# Side-chain replacements in a minibinder for a Holdemania PTS IIA component

The starting design is a helical minibinder of 91 residues, modelled with its first helix lying against the target, the glucose-subfamily IIA component of a Holdemania PTS system. Nothing here rests on binding measurements: every structure and outcome is predicted.

Target: MTETIGSPVAGKGKRLEELNDEMFASRALGDGFAVRPPELFAKKEVVSPVDGEVTMVFETGHALGLTTTAGHELLLHIGIDTVTLKGLPFETKVKVGDHVCRGDLLCLADWKLMRKHGCETDVIVIALNSEIEIMARPGKLNPLDPIFTIQ

Starting design: SRREVARRLFAKAAYFVAQLGPTAEQLVAILEGVRRANGLDEDYVRRLRERIRANQDEILRRVQEGARRFPDPEEFSAYMAGVHDELVPVQ

Folding the sequences together gives this model.
């Protein structure tokens, strides 16, 4: 069943190979797409790219696991090396077992604090164990603009 | 060094395996992470994959043990770097 995945934030779309992180850039966790919030962006909202269920919340709040209505598994990872910030920039708004719709608030992320500590702010959406087709166009994305489809 | 690169990527991949749960994807993620790491030639990666596959059940057990013992991500990564050195070292 094909599902369209939306951007979780406003920002510039980036392919995984453009990321400054070998694990993501090499697709070690799966294929996907990333969106980088603007440098001076004040809005902190990170929203659900899909209708589904929250299946994992990482202890430090920098990443979430989602299972789509069709059963596809996604990893939503906020920033690069942000596990080292031990939750400081993140205010998680969901818990394991919650049902979410596209656009529902998942997390508030403090982009300025992440940059202050030297972390990249790319918000990365990985399709775990699923093939994807990139949909994103060059340029800036709004929340929920299509980024890829899962088959 | 190649070994240091492989150790770092192994520990990083193990962290995601610990968080996402024990599935076939765990082994794939570890293998693909090491495969895609810069500075590792094909023979090194092949030998590393062979050792990971030979020890996959023990590696997964050690991942689960490490997650219980070391909830702090930096401590977990250090533990898993030791697991790499013990179970999957390649010259």

On helix 1, binder Y15, F16, Q19 and L20 gather around target F58, with F16 also reaching target L29, L75 and H77. Binder R8 and K12 form salt bridges with target E22 and D21, respectively, while binder R36 on helix 2 hydrogen-bonds to the backbone of target S26. Near the start of helix 4, binder P73 rests on target V83, and binder D72 and E74 pair with target K86. All replacements are in the binder.

1. Q: Does predicted binding get worse or better with T23S+G33R+A37G? A: Better, most likely. On helix 2, binder G33 only grazes target S26 and A28, whereas arginine packs against A28. Binder positions 23 and 37 have no lasting contact before or after. The added packing may explain the gain, though no replacement is tested alone. All three carry forward.

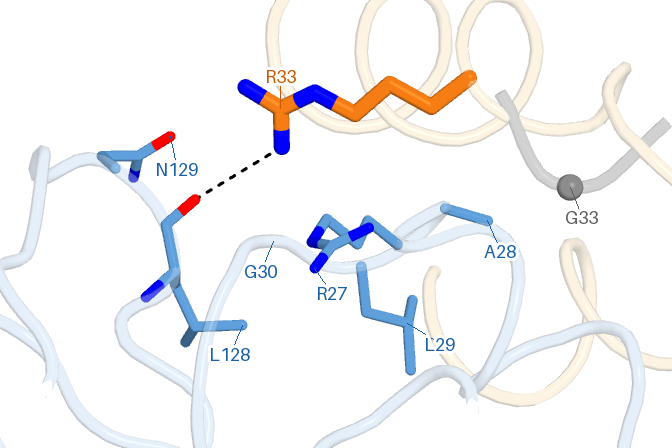
G33R near target A28 and L29, with the old binder overlaid on the new pose, the old side chain gray, the new one orange and target residues blue. Each close-up shows one of several predicted models, with close polar atoms joined by dashes; some don't hold up in repeat predictions, and the text doesn't count them.

2. Q: What is the predicted binding outcome of A13G+Q19E+I30V? A: A large reduction, with no reliable pose. Beforehand, binder A13 brushes target M23, Q19 lies on target F58 and I30 on target L29. Trimming two nonpolar side chains and putting a charge beside an aromatic ring could all hurt, and glycine may loosen helix 1.

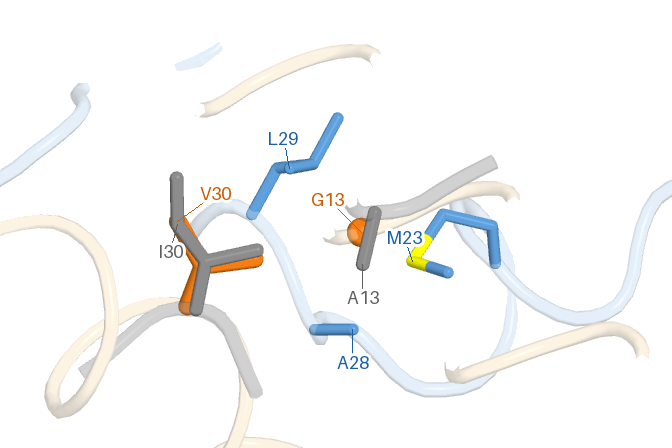
I30V and A13G with target M23, A28 and L29.

3. Q: Would K12L+V34I+R36H bind better or worse than the best design so far? A: Far worse, by prediction, and its placement is uncertain. Binder K12 bridges to target D21 and D81, both K12 and V34 touch target M23, and binder R36 now has no steady partner. Leucine cannot form those salt bridges, a plausible contributor to the loss.

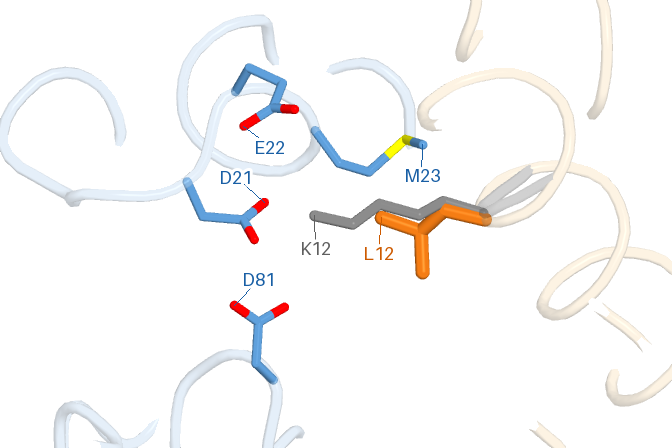
K12L, overlaid on the earlier pose, near target D21, M23 and D81.

4. Q: If we swap in Y15W+R33M+V34M, does the binder hold on any differently? A: Yes, it is predicted to lose much of its hold, and no clear pose emerges. Binder Y15 fits against target F58, H62 and V83, where tryptophan may be too bulky. The methionines also alter the side chains that meet target A28 and M23, so the cause remains open.

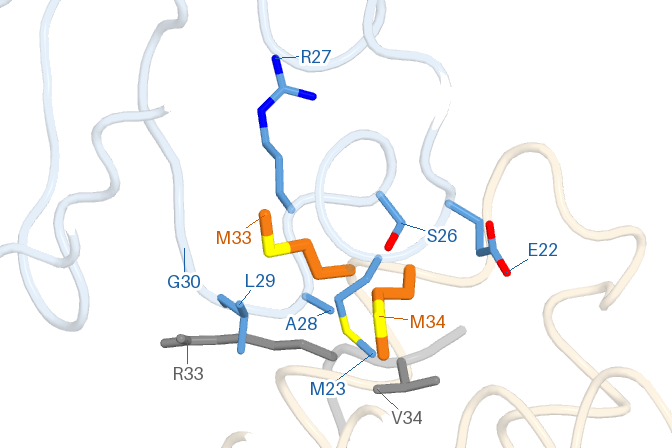
R33M and V34M, overlaid on the earlier pose, near target M23, S26 and A28.

5. Q: Assume Y15I+Q19W is introduced. Is binding predicted to drop? A: Yes, it is. Isoleucine loses the tyrosine's contacts with target F58, H62 and V83, while tryptophan meets F58 as glutamine does. Binder F16 also parts from target H77, L9 from target E22 and L20 from target F58. A ring at binder position 19 apparently cannot stand in for one at 15.

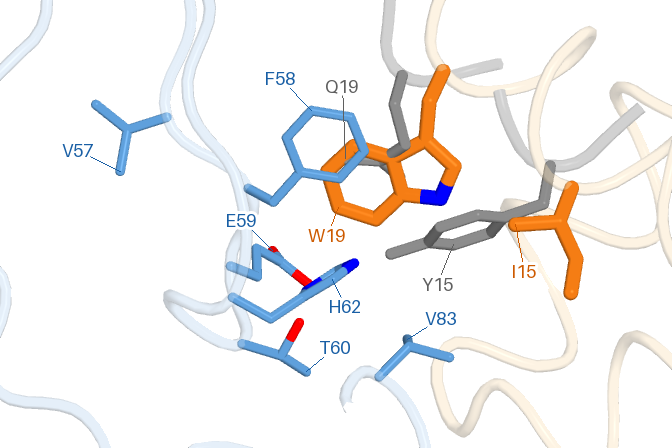
Q19W and Y15I beside target F58, H62 and V83.

6. Q: Does predicted binding get worse or better with R8D+F16I+D72Y? A: Much worse, most likely, with no dependable pose. Binder R8 and D72 pair with target E22 and K86; the replacements reverse the first charge and remove the second. Isoleucine may also fill the space between target L29, F58 and H77 less well than phenylalanine.

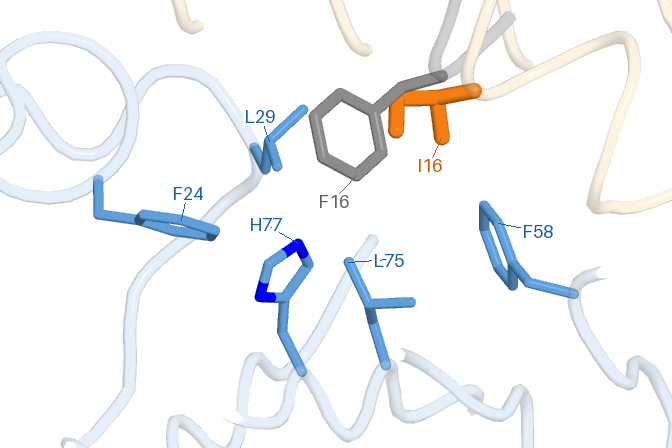
F16I among target F24, L29, F58 and H77.

7. Q: What is the expected binding outcome of A13T+Q19E+R36K? A: A reduction, and the new contacts cannot be assigned. Threonine adds a branched, polar group where alanine skims target M23, and glutamate puts a charge where glutamine covers target F58. Either could be unwelcome on a nonpolar surface. Binder R36 has no regular contact to lose.

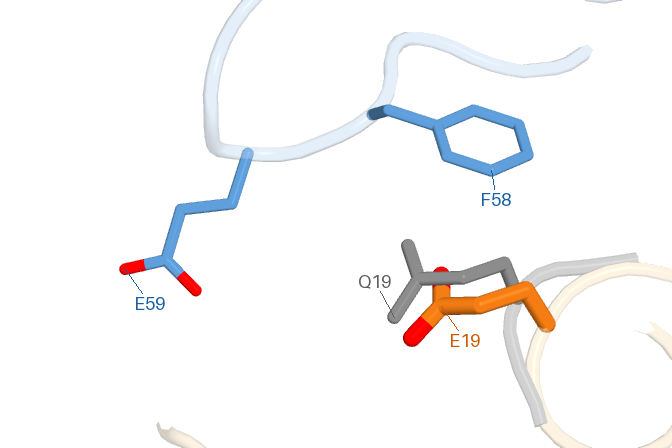
Q19E next to target F58 and E59.

8. Q: Would F16R+D72R bind better or worse than the best design so far? A: Far worse in the prediction, which finds no convincing pose. One arginine replaces the ring nestled against target L29, F58 and H77, and the other replaces the acid paired with target K86. Keeping the old pose would probably mean burying one positive charge and setting another beside lysine.

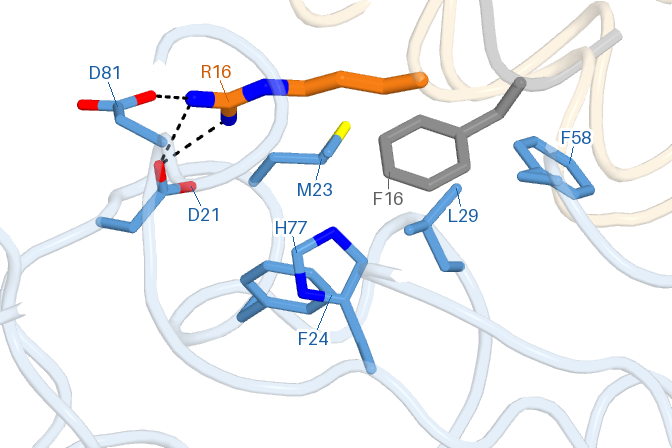
F16R amid target M23, F24, L29, F58 and H77.

9. Q: With R35Y+F70Y swapped in, does the binder hold on any differently? A: Yes, it is predicted to hold on far better, and both replacements carry forward. Neither binder position 35, on helix 2, nor 70, in a loop, steadily touches the target before or after, so direct contacts do not explain this. Elsewhere, binder A13 gains packing against target M23, and F16 against target M23 and F24, suggesting an indirect change in how helix 1 sits.

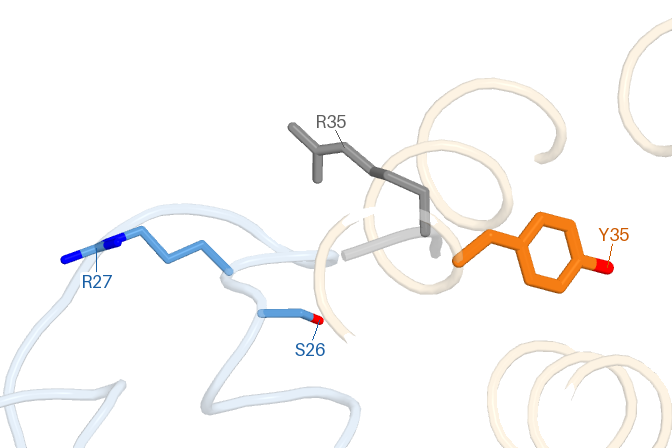
R35Y shown with target S26 and R27.

10. Q: Assume Y15F+G37A is introduced. Is binding predicted to drop? A: Yes, sharply. Phenylalanine keeps the contact with target V83 but lacks the hydroxyl that, in the best design so far, hydrogen-bonds to target H62. Alanine presses on target S26, which glycine only brushes. Binder I30 gains target A28, but binder A13, L20 and V34 lose target M23, F58 and A28, respectively. Either replacement might shift the fit.

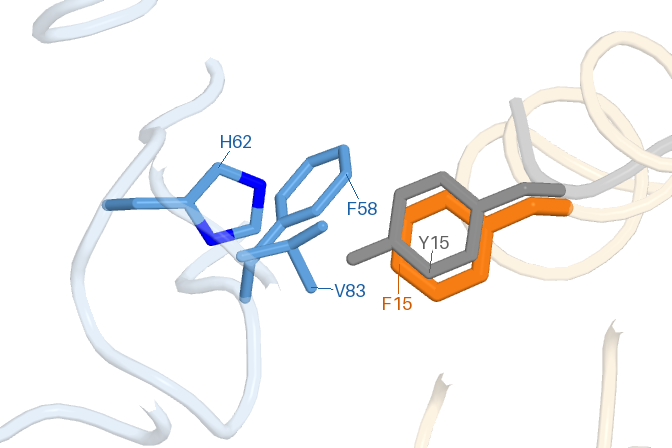
Y15F beside target F58, H62 and V83.

11. Q: Does predicted binding get worse or better with K12Y+F16M? A: Much worse, most likely, and the pose is unresolved. Tyrosine cannot reproduce the lysine's salt bridges to target D21 and D81. Flexible methionine may also be a poor substitute for the flat ring lying among target M23, F24, L29 and H77.

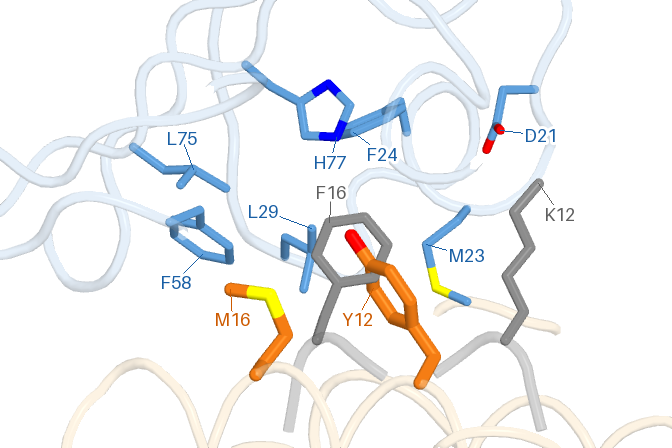
K12Y and F16M near target D21, M23, F24 and H77.

12. Q: What is the computed binding outcome of I30V+N38E+R51E? A: A reduction. On helix 2, binder N38 hydrogen-bonds to the backbone of target E22. Glutamate keeps the packing there but loses that bond and brings like charges together, a likely cost. Valine still meets target L29, and binder position 51 stays out of contact. Binder K12 and V34 gain contacts with target E22, while V34 leaves target A28.

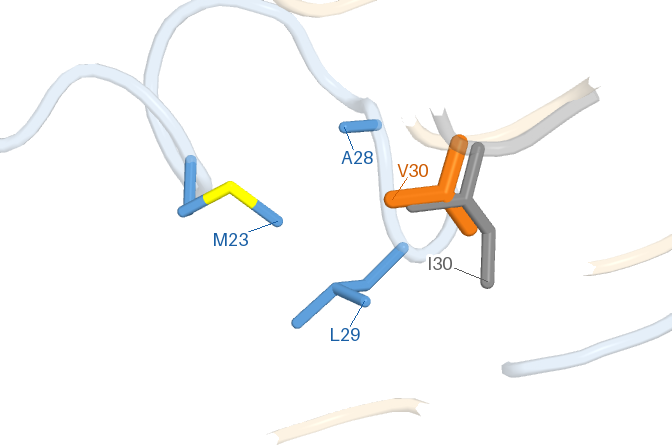
I30V with target M23, A28 and L29.

13. Q: Would A13W+G37Q+D72Y bind better or worse than the best design so far? A: It is expected to bind far worse, with no trustworthy placement. Small binder residues A13 and G37 lie close to target M23 and S26, so large side chains may force the surfaces apart. Tyrosine also removes the loop's negative charge opposite target K86.

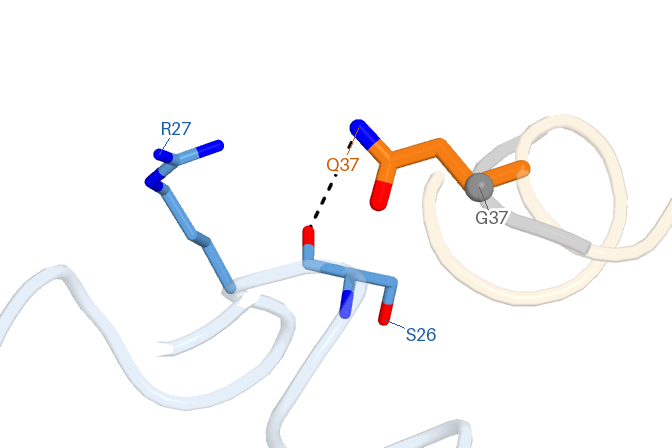
G37Q beside target S26 and R27.

14. Q: If we swap in Y15E+Q19E+N55A, does the binder's hold change? A: Yes, its predicted hold weakens greatly, leaving no settled pose. Binder Y15 hydrogen-bonds to target H62 and rests on target V83, while Q19 covers target F58. Two acids would probably be costly to shield from water on this largely nonpolar patch. Binder N55, on helix 3, has no persistent contact.

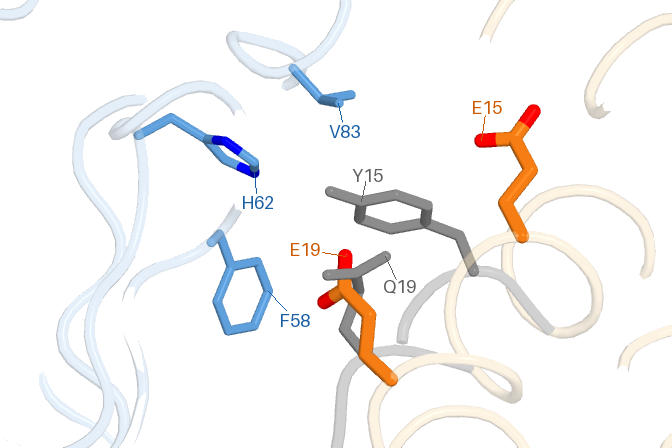
Y15E and Q19E, overlaid on the earlier pose, with target F58, H62 and V83.

15. Q: Suppose R8Y+R33I is introduced. Is binding predicted to drop? A: Yes, by a large margin. Tyrosine touches target E22 without the arginine's salt bridge, and isoleucine touches target S26 and A28 without the hydrogen bond to the A28 backbone. Binder V34 trades target A28 for E22. New salt bridges, from binder K12 to target E22 and binder E74 to target K86, apparently do not compensate.

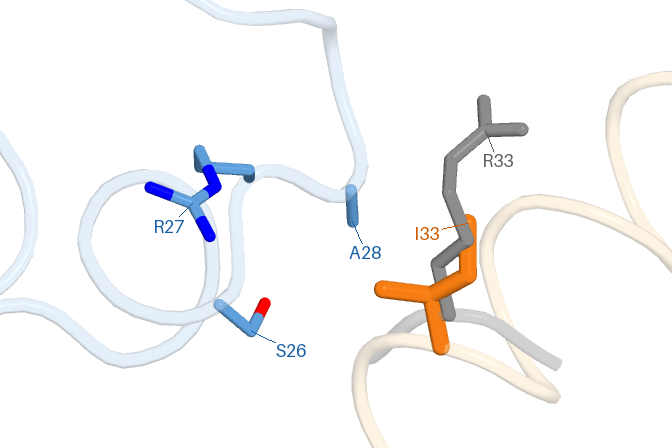
R33I alongside target S26, R27 and A28.

16. Q: Does predicted binding get worse or better with G21R+V34L? A: Better, most likely, and both replacements carry forward. On helix 2, leucine meets target M23 and A28 just as valine does, while binder loop position 21 has no stable contact either way. Leucine may fill the space more snugly, but the unchanged partners leave the reason unsettled.

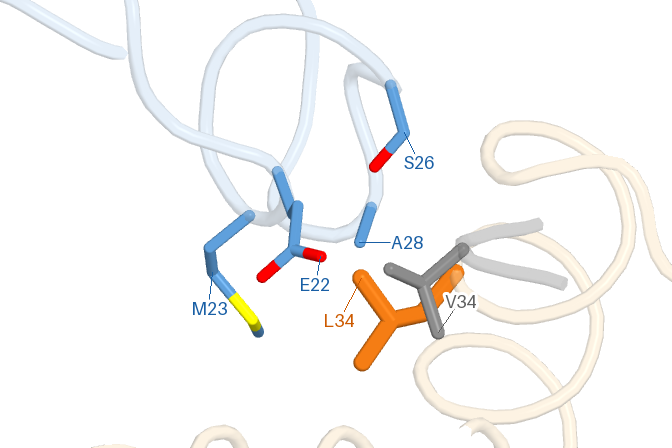
V34L near target E22, M23, S26 and A28.

17. Q: What is the predicted binding outcome of L9H+Y15T+Q26H? A: A large reduction. Packing between binder position 9 and target E22 fades to a graze, threonine loses the tyrosine's contacts with target H62 and V83, and position 26 loses its faint touch on target N129. Binder I30 and L34 gain target M23 and E22, respectively, while A13 loses M23. The result fits a need for tyrosine at 15 without isolating it.

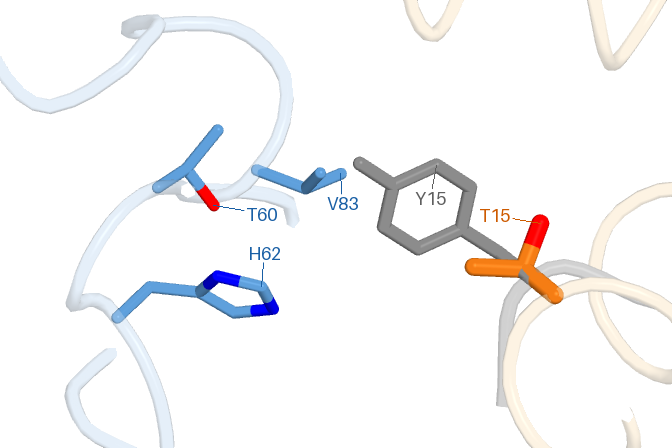
Y15T with target T60, H62 and V83.

18. Q: Would L20R+L34M bind better or worse than the best design so far? A: Far worse, as modelled. On helix 1, binder L20 lies against target M56, F58 and L128. Arginine keeps only M56 and adds a salt bridge to target E73, while methionine retains target M23 and A28. Binder E74 gains a bridge to target K86, but binder A13 and F16 lose target M23 and F24, respectively. Lost nonpolar packing seems to outweigh the new charge pairs.

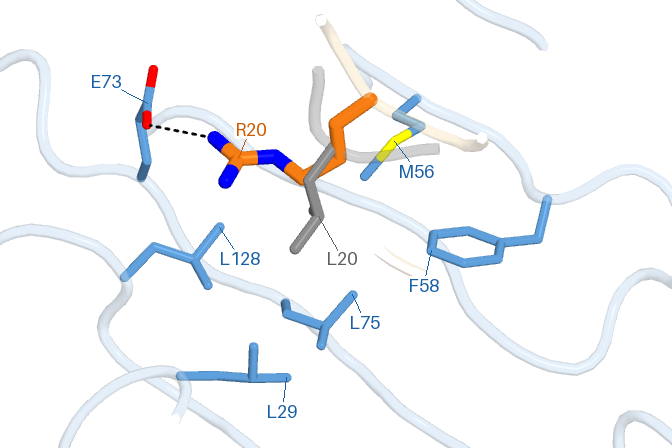
L20R among target M56, F58, E73 and L128.

The best design overall is candidate 16, which carries G21R+T23S+G33R+V34L+R35Y+A37G+F70Y. It is predicted to bind far better than the starting design, with a confidently modelled interface.

Final design: SRREVARRLFAKAAYFVAQLRPSAEQLVAILERLYRGNGLDEDYVRRLRERIRANQDEILRRVQEGARRYPDPEEFSAYMAGVHDELVPVQ

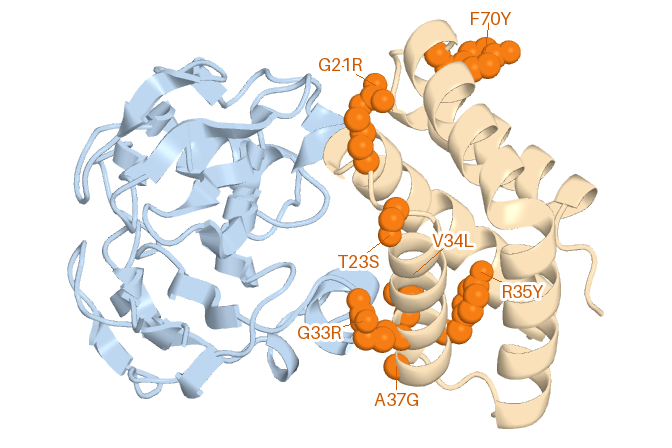
The final complex, with the target pale blue, the binder pale orange and side chains that differ from the start as orange spheres.

The predictions favor a largely nonpolar face on binder helix 1: phenylalanine at 16 against target M23, F24, L29 and H77, tyrosine at 15 against target H62 and V83, and leucine at 20 against target M56, F58 and L128. Small alanine at 13 and neutral glutamine at 19 complete it. Complementary charges flank this face, with binder R8 opposite target E22, K12 opposite target D21 and D81, and loop residue D72 opposite target K86.

On binder helix 2, they favor aliphatic I30 and L34 over target M23, A28 and L29, glycine at 37, and R33 and N38 as hydrogen-bond partners for the target backbone. The tyrosine pair at binder positions 35 and 70 is also favored, despite lying outside the interface.

The predictions argue against adding charge at binder positions 15, 16, 19 or 20, adding bulk at 13 or 37, placing acids beside target E22, and giving up the flanking salt bridges. Because every candidate combines replacements, each preference for a single position remains an inference.